# Engineering a minibinder against bacterial arsenate reductase

The target is a bacterial arsenate reductase.

Target sequence: MAKLDWMYHRKNCQTCQKTDGYLERKGISVNTIVDCKKEPMTFPEAKSLLKGVKKLYATKGTKVVEVDMASKPADPELISLMIGPSGKLRAPTIKNGDVLVIGFNEDMYGKALAGKK

Starting binder sequence: SRREQREFEELAKAHKTLMDEVMPKYQAFKRRPTDEGAREILSMLDRLKGMAARLLQLARAGRMGQDYISLVRILQQNVAIYRRRVIEMARNH

All structures and binding effects described here are computed predictions, not laboratory measurements.

## Helix 3 and the target's loops

The first mutant adds I81V and Y82D to the starting design, which is the current lead, and predicted affinity falls sharply. In the lead, Ile81 on helix 3 rests against target Thr42 and Lys88, while Tyr82 both touches Thr42 and hydrogen-bonds to it. The mutant cannot be placed reliably on the target. Both side chains shrink and one gains a charge, which may leave Thr42 poorly covered.

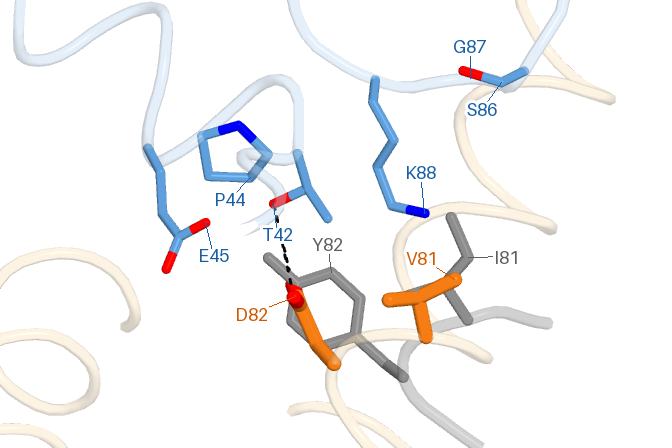
I81V and Y82D near target Thr42, Glu45 and Lys88, with old side chains gray, new ones orange and target residues blue. Only one of the repeated predictions is pictured each time, with dashes for its possible hydrogen bonds; only those that persist from model to model count as bonds in the text.

Combining E10R with I74Y is expected to hurt badly. Binder Glu10, on helix 1, has no lasting contact with the target, whereas Ile74, on helix 3, lies against target Ile79 and Ile83. No dependable binding mode emerges. Crowding of this hydrophobic patch by the tyrosine ring is a plausible cause, although the charge reversal is not tested separately.

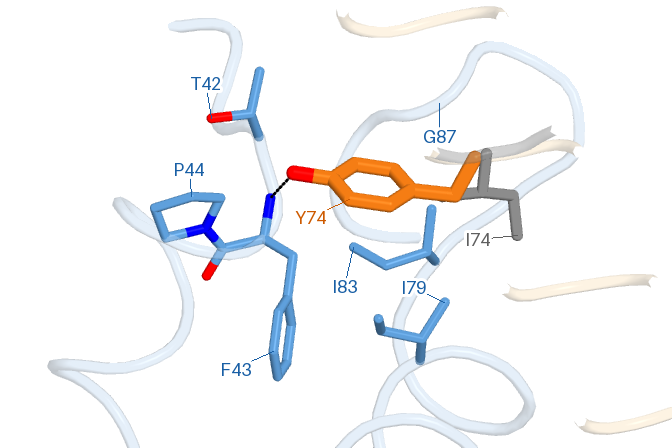
I74Y with target Phe43, Ile79 and Ile83.

For K16H with R85L, the predicted effect is strongly negative. Binder Lys16, on helix 1, sits near the like-charged target Lys47, and histidine could ease that repulsion. However, Arg85 on helix 3 forms a salt bridge with target Glu45 and a hydrogen bond to the backbone of Pro40. Leucine can supply neither, which may be why the mutant's position is uncertain.

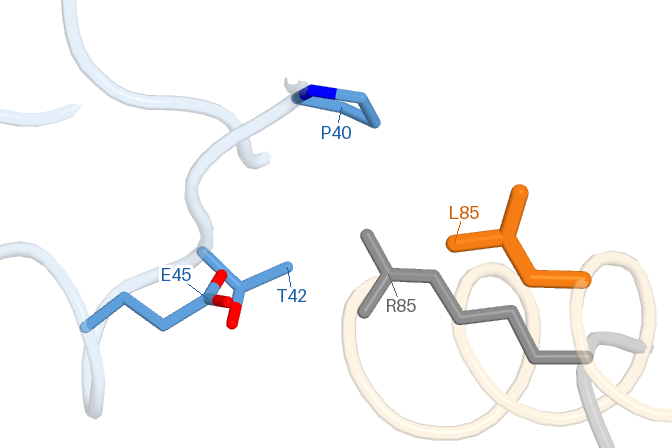
R85L with target Pro40, Thr42 and Glu45.

Predicted affinity again falls steeply with L71F and Q77W, both on helix 3. The lead's Leu71 nestles against target Pro76 and Ile79, and its Gln77 hydrogen-bonds to the backbone of target Pro85 and Gly87. The modelled complex becomes unreliable. Both sites may lack room for a rigid aromatic ring.

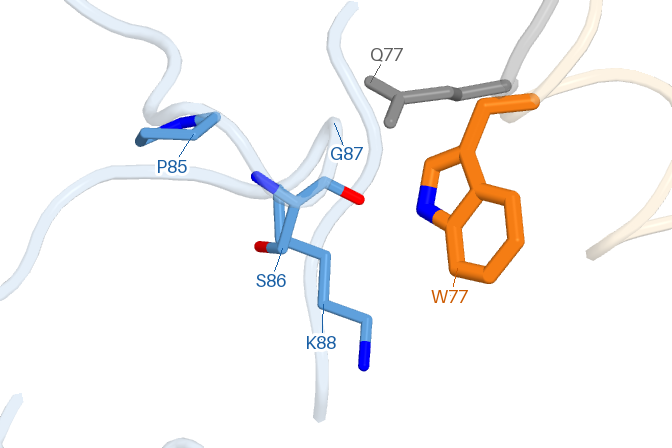
Q77W beside the target loop from Pro85 to Lys88.

The mutant carrying L71A and R85K is expected to hurt binding, though less severely. Alanine has little of leucine's reach toward target Pro76 and Ile79. Lysine keeps the positive charge but lacks arginine's broad guanidinium group, which can engage target Glu45 and Pro40 together. With no trustworthy placement for the mutant, both explanations remain inferences.

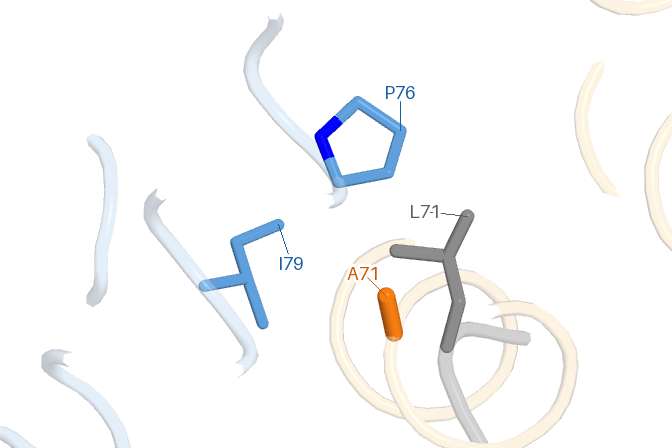
L71A with target Pro76 and Ile79.

## The surface around target Pro44 and Thr42

M23R together with L71P has a large negative predicted effect. Binder Met23, on helix 1, covers the nonpolar ring of target Pro44, a role poorly suited to a charged arginine. Proline at 71 removes the leucine that meets target Pro76 and Ile79, and it may distort helix 3. The prediction yields no clear complex.

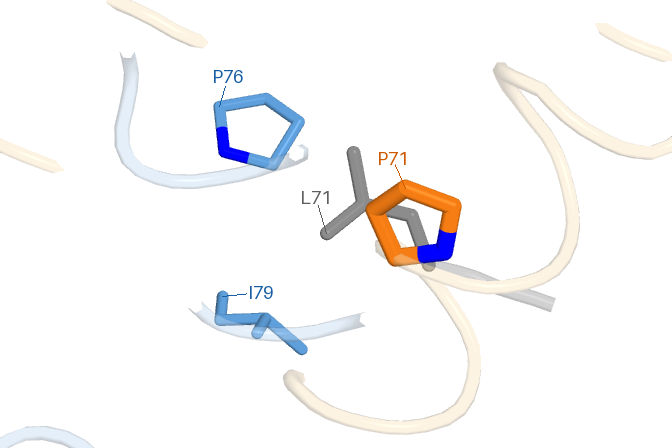
L71P with target Pro76 and Ile79, the mutant overlaid on the earlier design's pose.

With M23E and Y82F, predicted affinity falls far below that of the current lead. Glutamate brings a negative charge to the position facing target Pro44, next to the acidic Glu45. Phenylalanine keeps the ring at 82 but loses the hydroxyl that can hydrogen-bond to target Thr42. Either change could account for the failure to dock convincingly.

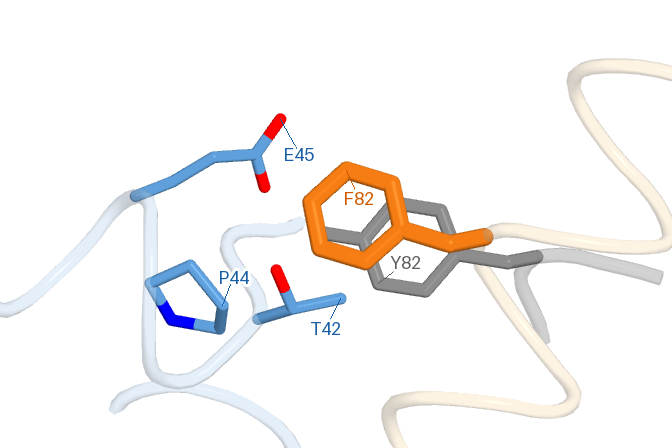
Y82F with target Thr42, Pro44 and Glu45.

Pairing I74Y with N78Q is also expected to hurt greatly. The lead's Asn78, on helix 3, touches target Thr42 and hydrogen-bonds to the backbone of Phe43 and Gly87, linking separate stretches of the target chain. Glutamine has the same amide on a longer arm and may overshoot these partners, while Tyr74 may crowd target Ile79 and Ile83. The binding mode is left unresolved.

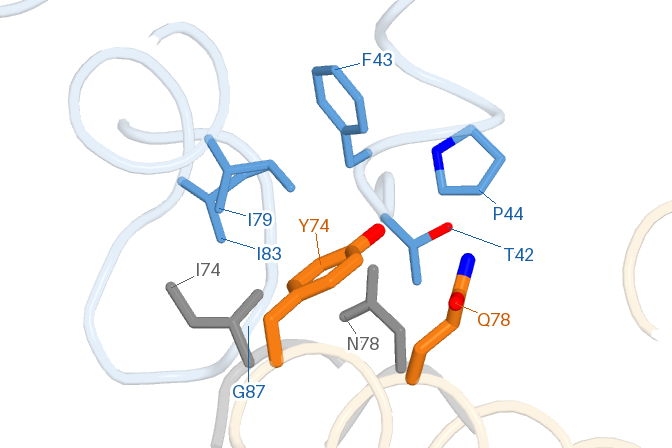
I74Y and N78Q with target Thr42, Phe43, Ile79, Ile83 and Gly87.

The predicted effect of M23Q and N78F is heavily negative. Glutamine is close to methionine in size but offers target Pro44 a more polar surface. Phenylalanine is much bulkier than asparagine, and its ring cannot reproduce the hydrogen bonds to target Phe43 and Gly87. Once more, no credible arrangement of the complex appears.

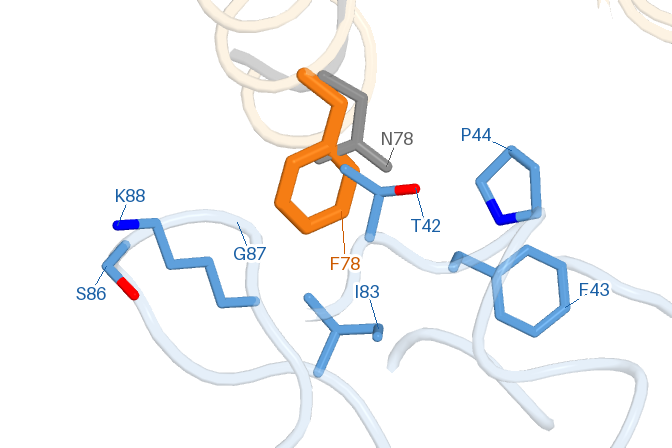
N78F with target Thr42, Phe43 and Gly87, the mutant overlaid on the earlier design's pose.

With Y68H and Y82H, predicted affinity rises sharply, and this mutant becomes the current lead. Binder position 68, on helix 3, makes no persistent target contact before or after. His82 keeps tyrosine's hydrogen bond and contact with target Thr42 and also lies against Glu45. Elsewhere, binder Lys16 meets target Asp75, Asp20 forms a salt bridge with target Lys47, and Asn78 touches target Pro44. A smaller ring that still hydrogen-bonds may let the helices settle more closely, though a contribution from His68 cannot be excluded.

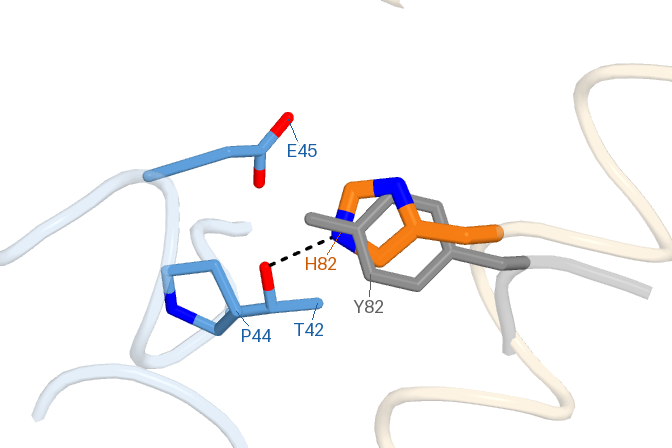
Y82H with target Thr42, Pro44 and Glu45.

Introducing I74Y along with the reversion H82Y is expected to hurt substantially. The mutant gives up the histidine that meets target Thr42 and Glu45, and it cannot be positioned with any certainty. Tyr82 is compatible with a defined complex in the starting design, so suspicion falls on Tyr74, which appears only in mutants that fare poorly.

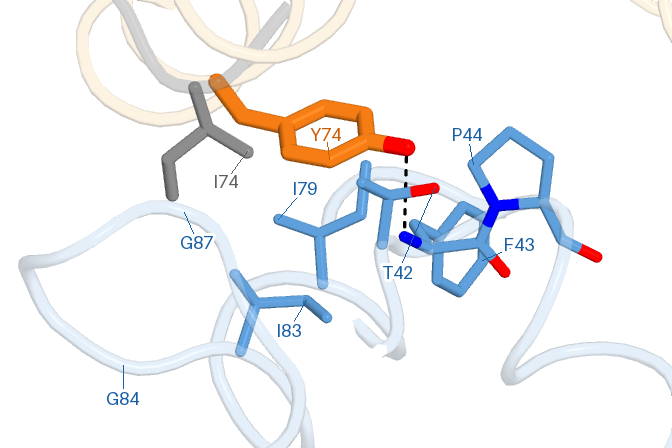
I74Y with target Ile79, Ile83 and Gly84.

## The patch from target Asp75 to Gly87

E10R and K16L together have a positive predicted effect, and both are carried forward in the current lead. Binder Arg10, like the glutamate before it, makes no regular target contact. Lys16 has a salt bridge with target Asp75 but also lies near target Lys47. Leucine gives up both the attraction and the repulsion, resting against Asp75 and Pro76 instead. This nonpolar fit probably explains the gain, although it is not isolated from E10R.

The surroundings shift too. Binder Gln77 regains a hydrogen bond to target Gly87, Asn78 loses contact with target Pro44, and Asp20 comes near the like-charged target Asp75.

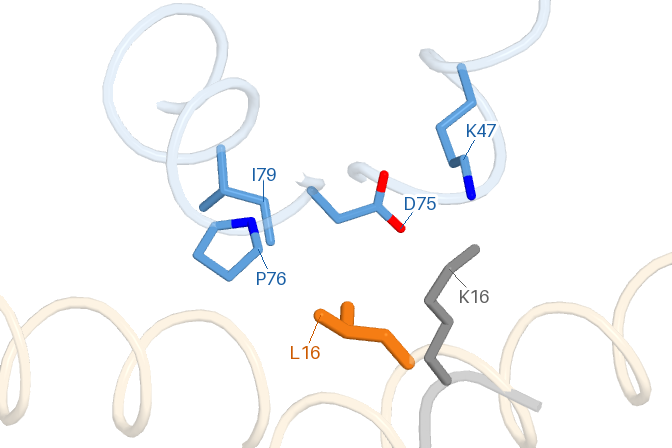
K16L with target Lys47, Asp75 and Pro76.

Predicted affinity falls a long way with I74W and R85Y. Tryptophan puts an even larger ring than tyrosine where the lead's Ile74 meets target Ile79 and Ile83, and Tyr85 cannot form a salt bridge with target Glu45. The mutant has no well-defined position, consistent with the earlier changes at both sites.

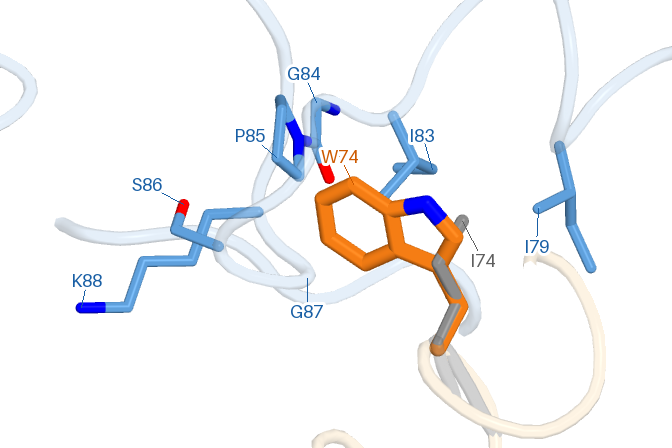
I74W with target Ile79, Ile83 and Gly87, the mutant overlaid on the earlier design's pose.

For M19I with Q77S, the predicted effect is about neutral, and the current lead stays. On helix 1, Ile19 touches target Pro44 just as Met19 does. Ser77 loses glutamine's hydrogen bonds to target Pro85 and Gly87, along with its close fit against the loop, but bonds to the backbone of Ser86. This loop seems to accept more than one hydrogen-bonding arrangement.

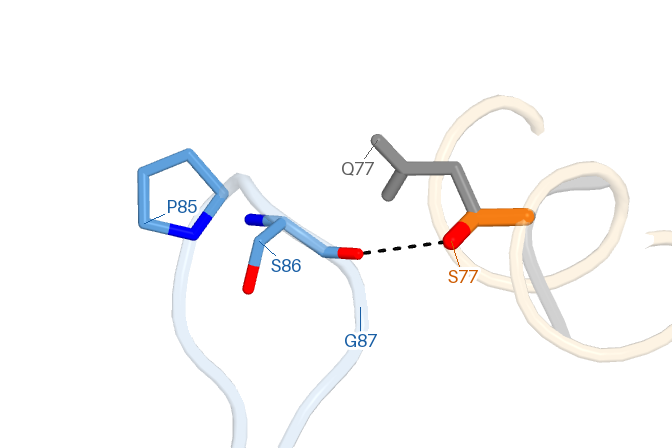
Q77S with target Pro85, Ser86 and Gly87.

The combination of M23P and N78D is expected to hurt considerably. Binder Pro23 still touches target Pro44, and now Glu45, but may strain helix 1. Asp78 keeps the contact with target Thr42 and the hydrogen bond to Phe43 while losing the bond to Gly87. This suggests a need for asparagine's NH₂ donor, which aspartate lacks. Binder Leu71 also leaves target Pro76 and Ile79, and Gln77 loses its bond to target Pro85.

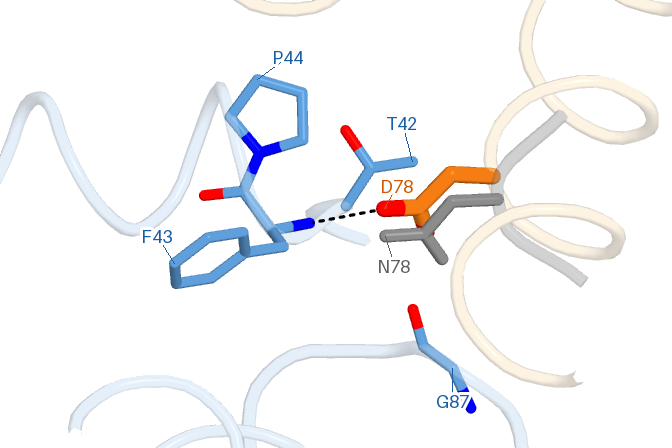
N78D with target Thr42, Phe43 and Gly87.

## The edges of the interface

Y26F with I81L makes predicted affinity fall. On helix 1, residue 26 only grazes target Glu45, whether tyrosine or phenylalanine. Leu81 stays against target Thr42 but loses isoleucine's contact with Lys88. That loss is the visible difference, suggesting that side-chain shape matters here even when size is unchanged.

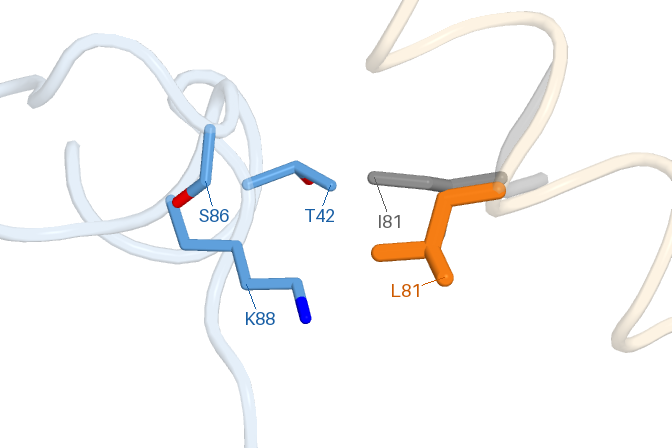
I81L with target Thr42, Ser86 and Lys88.

A strongly negative predicted effect follows from M23Q and L75K. The lead's Met23 covers target Pro44, and its Leu75, on helix 3, just brushes target Ile79. Both mutations bring polar groups toward nonpolar surfaces, which could explain why the mutant finds no convincing position.

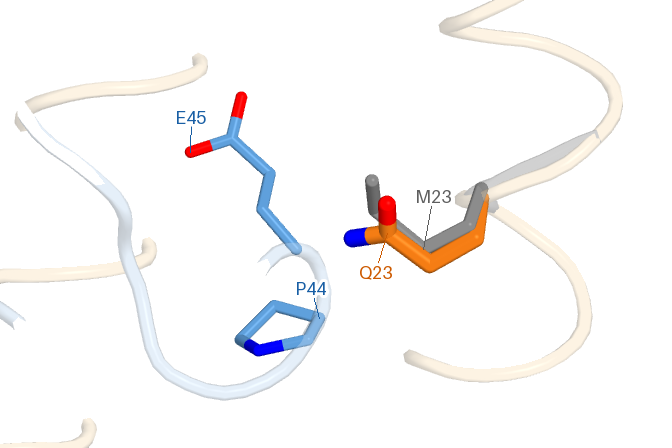
M23Q with target Pro44 and Glu45, the mutant overlaid on the earlier design's pose.

Predicted affinity holds roughly level with D20S and L71M, so neither mutation is kept. Binder Ser20 makes no sustained target contact, shedding both the salt bridge with target Lys47 and the repulsion from Asp75, effects that may cancel. Met71 keeps contact with target Ile79 but not Pro76. A flexible hydrophobic chain appears acceptable at this position.

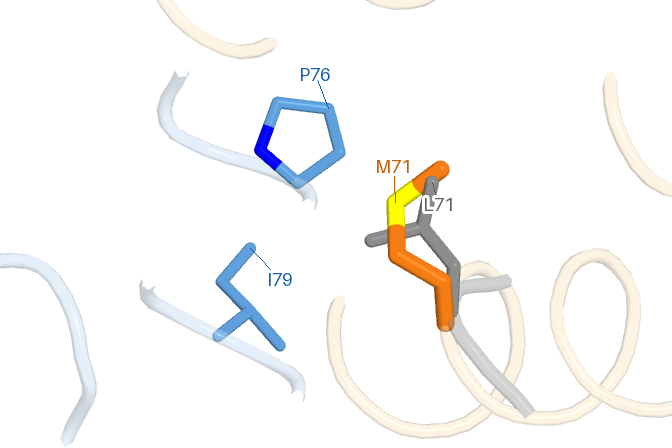
L71M with target Pro76 and Ile79.

Y26R combined with Q77T is expected to hurt markedly. Binder Arg26 gains a salt bridge with target Glu45, but His82 loses its contact with that residue, and Leu16 loses target Asp75. Thr77 touches target Gly87 without hydrogen-bonding to the loop, something both glutamine and serine achieve. The new salt bridge apparently cannot offset these losses, though the blame cannot be assigned to either mutation alone.

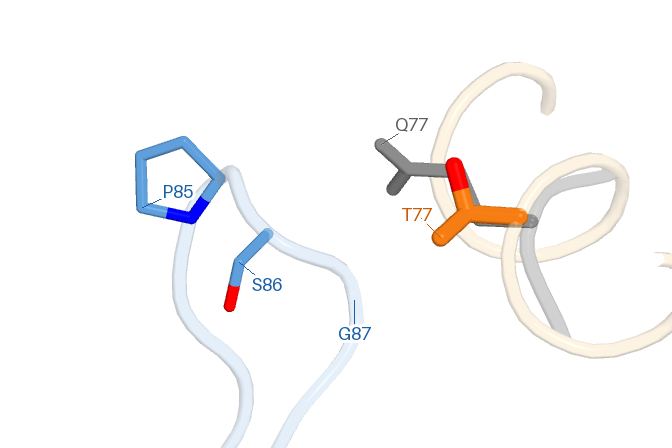
Q77T with target Pro85, Ser86 and Gly87.

## What the target asks of a binder

The best design overall carries E10R, K16L, Y68H and Y82H. Its predicted affinity is far above that of the starting design, and its interface is modelled with confidence.

Final binder sequence: SRREQREFERLAKAHLTLMDEVMPKYQAFKRRPTDEGAREILSMLDRLKGMAARLLQLARAGRMGQDHISLVRILQQNVAIHRRRVIEMARNH

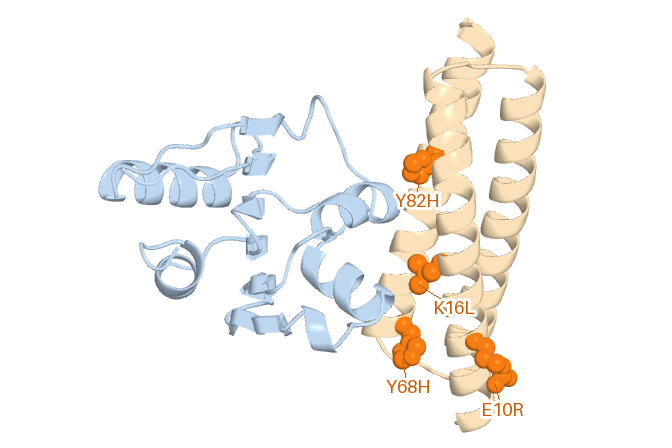
The whole final complex, with the target pale blue, the binder pale orange and side chains that differ from the start as orange spheres.

Since every mutant changes two positions, the preferences of individual sites are inferred. On helix 3, the predictions favor polar side chains of the right reach. Asn78 links the backbone of target Phe43 and Gly87, His82 hydrogen-bonds to target Thr42 beside Glu45, and Arg85 engages target Glu45 and Pro40. Position 77 appears to need a hydrogen bond to the target's Pro85 to Gly87 loop, from glutamine or serine.

Around these, the predictions favor nonpolar side chains without rings. Ile74 fits against target Ile79 and Ile83, Ile81 against Thr42 and Lys88, and leucine or methionine at 71 against Ile79. On helix 1, Leu16 suits target Asp75 and Pro76, while Met23 and either methionine or isoleucine at 19 cover target Pro44. Binder Asp20 seems dispensable, and Arg10 and His68 have no evident role at the interface.

The predictions argue against aromatic bulk at binder positions 71, 74, 77 and 78, polar or charged residues at 23, prolines within the helices, and replacing Asn78 or Arg85 even with a close relative. They also give no support to adding a salt bridge at the edge when established contacts are lost along with it.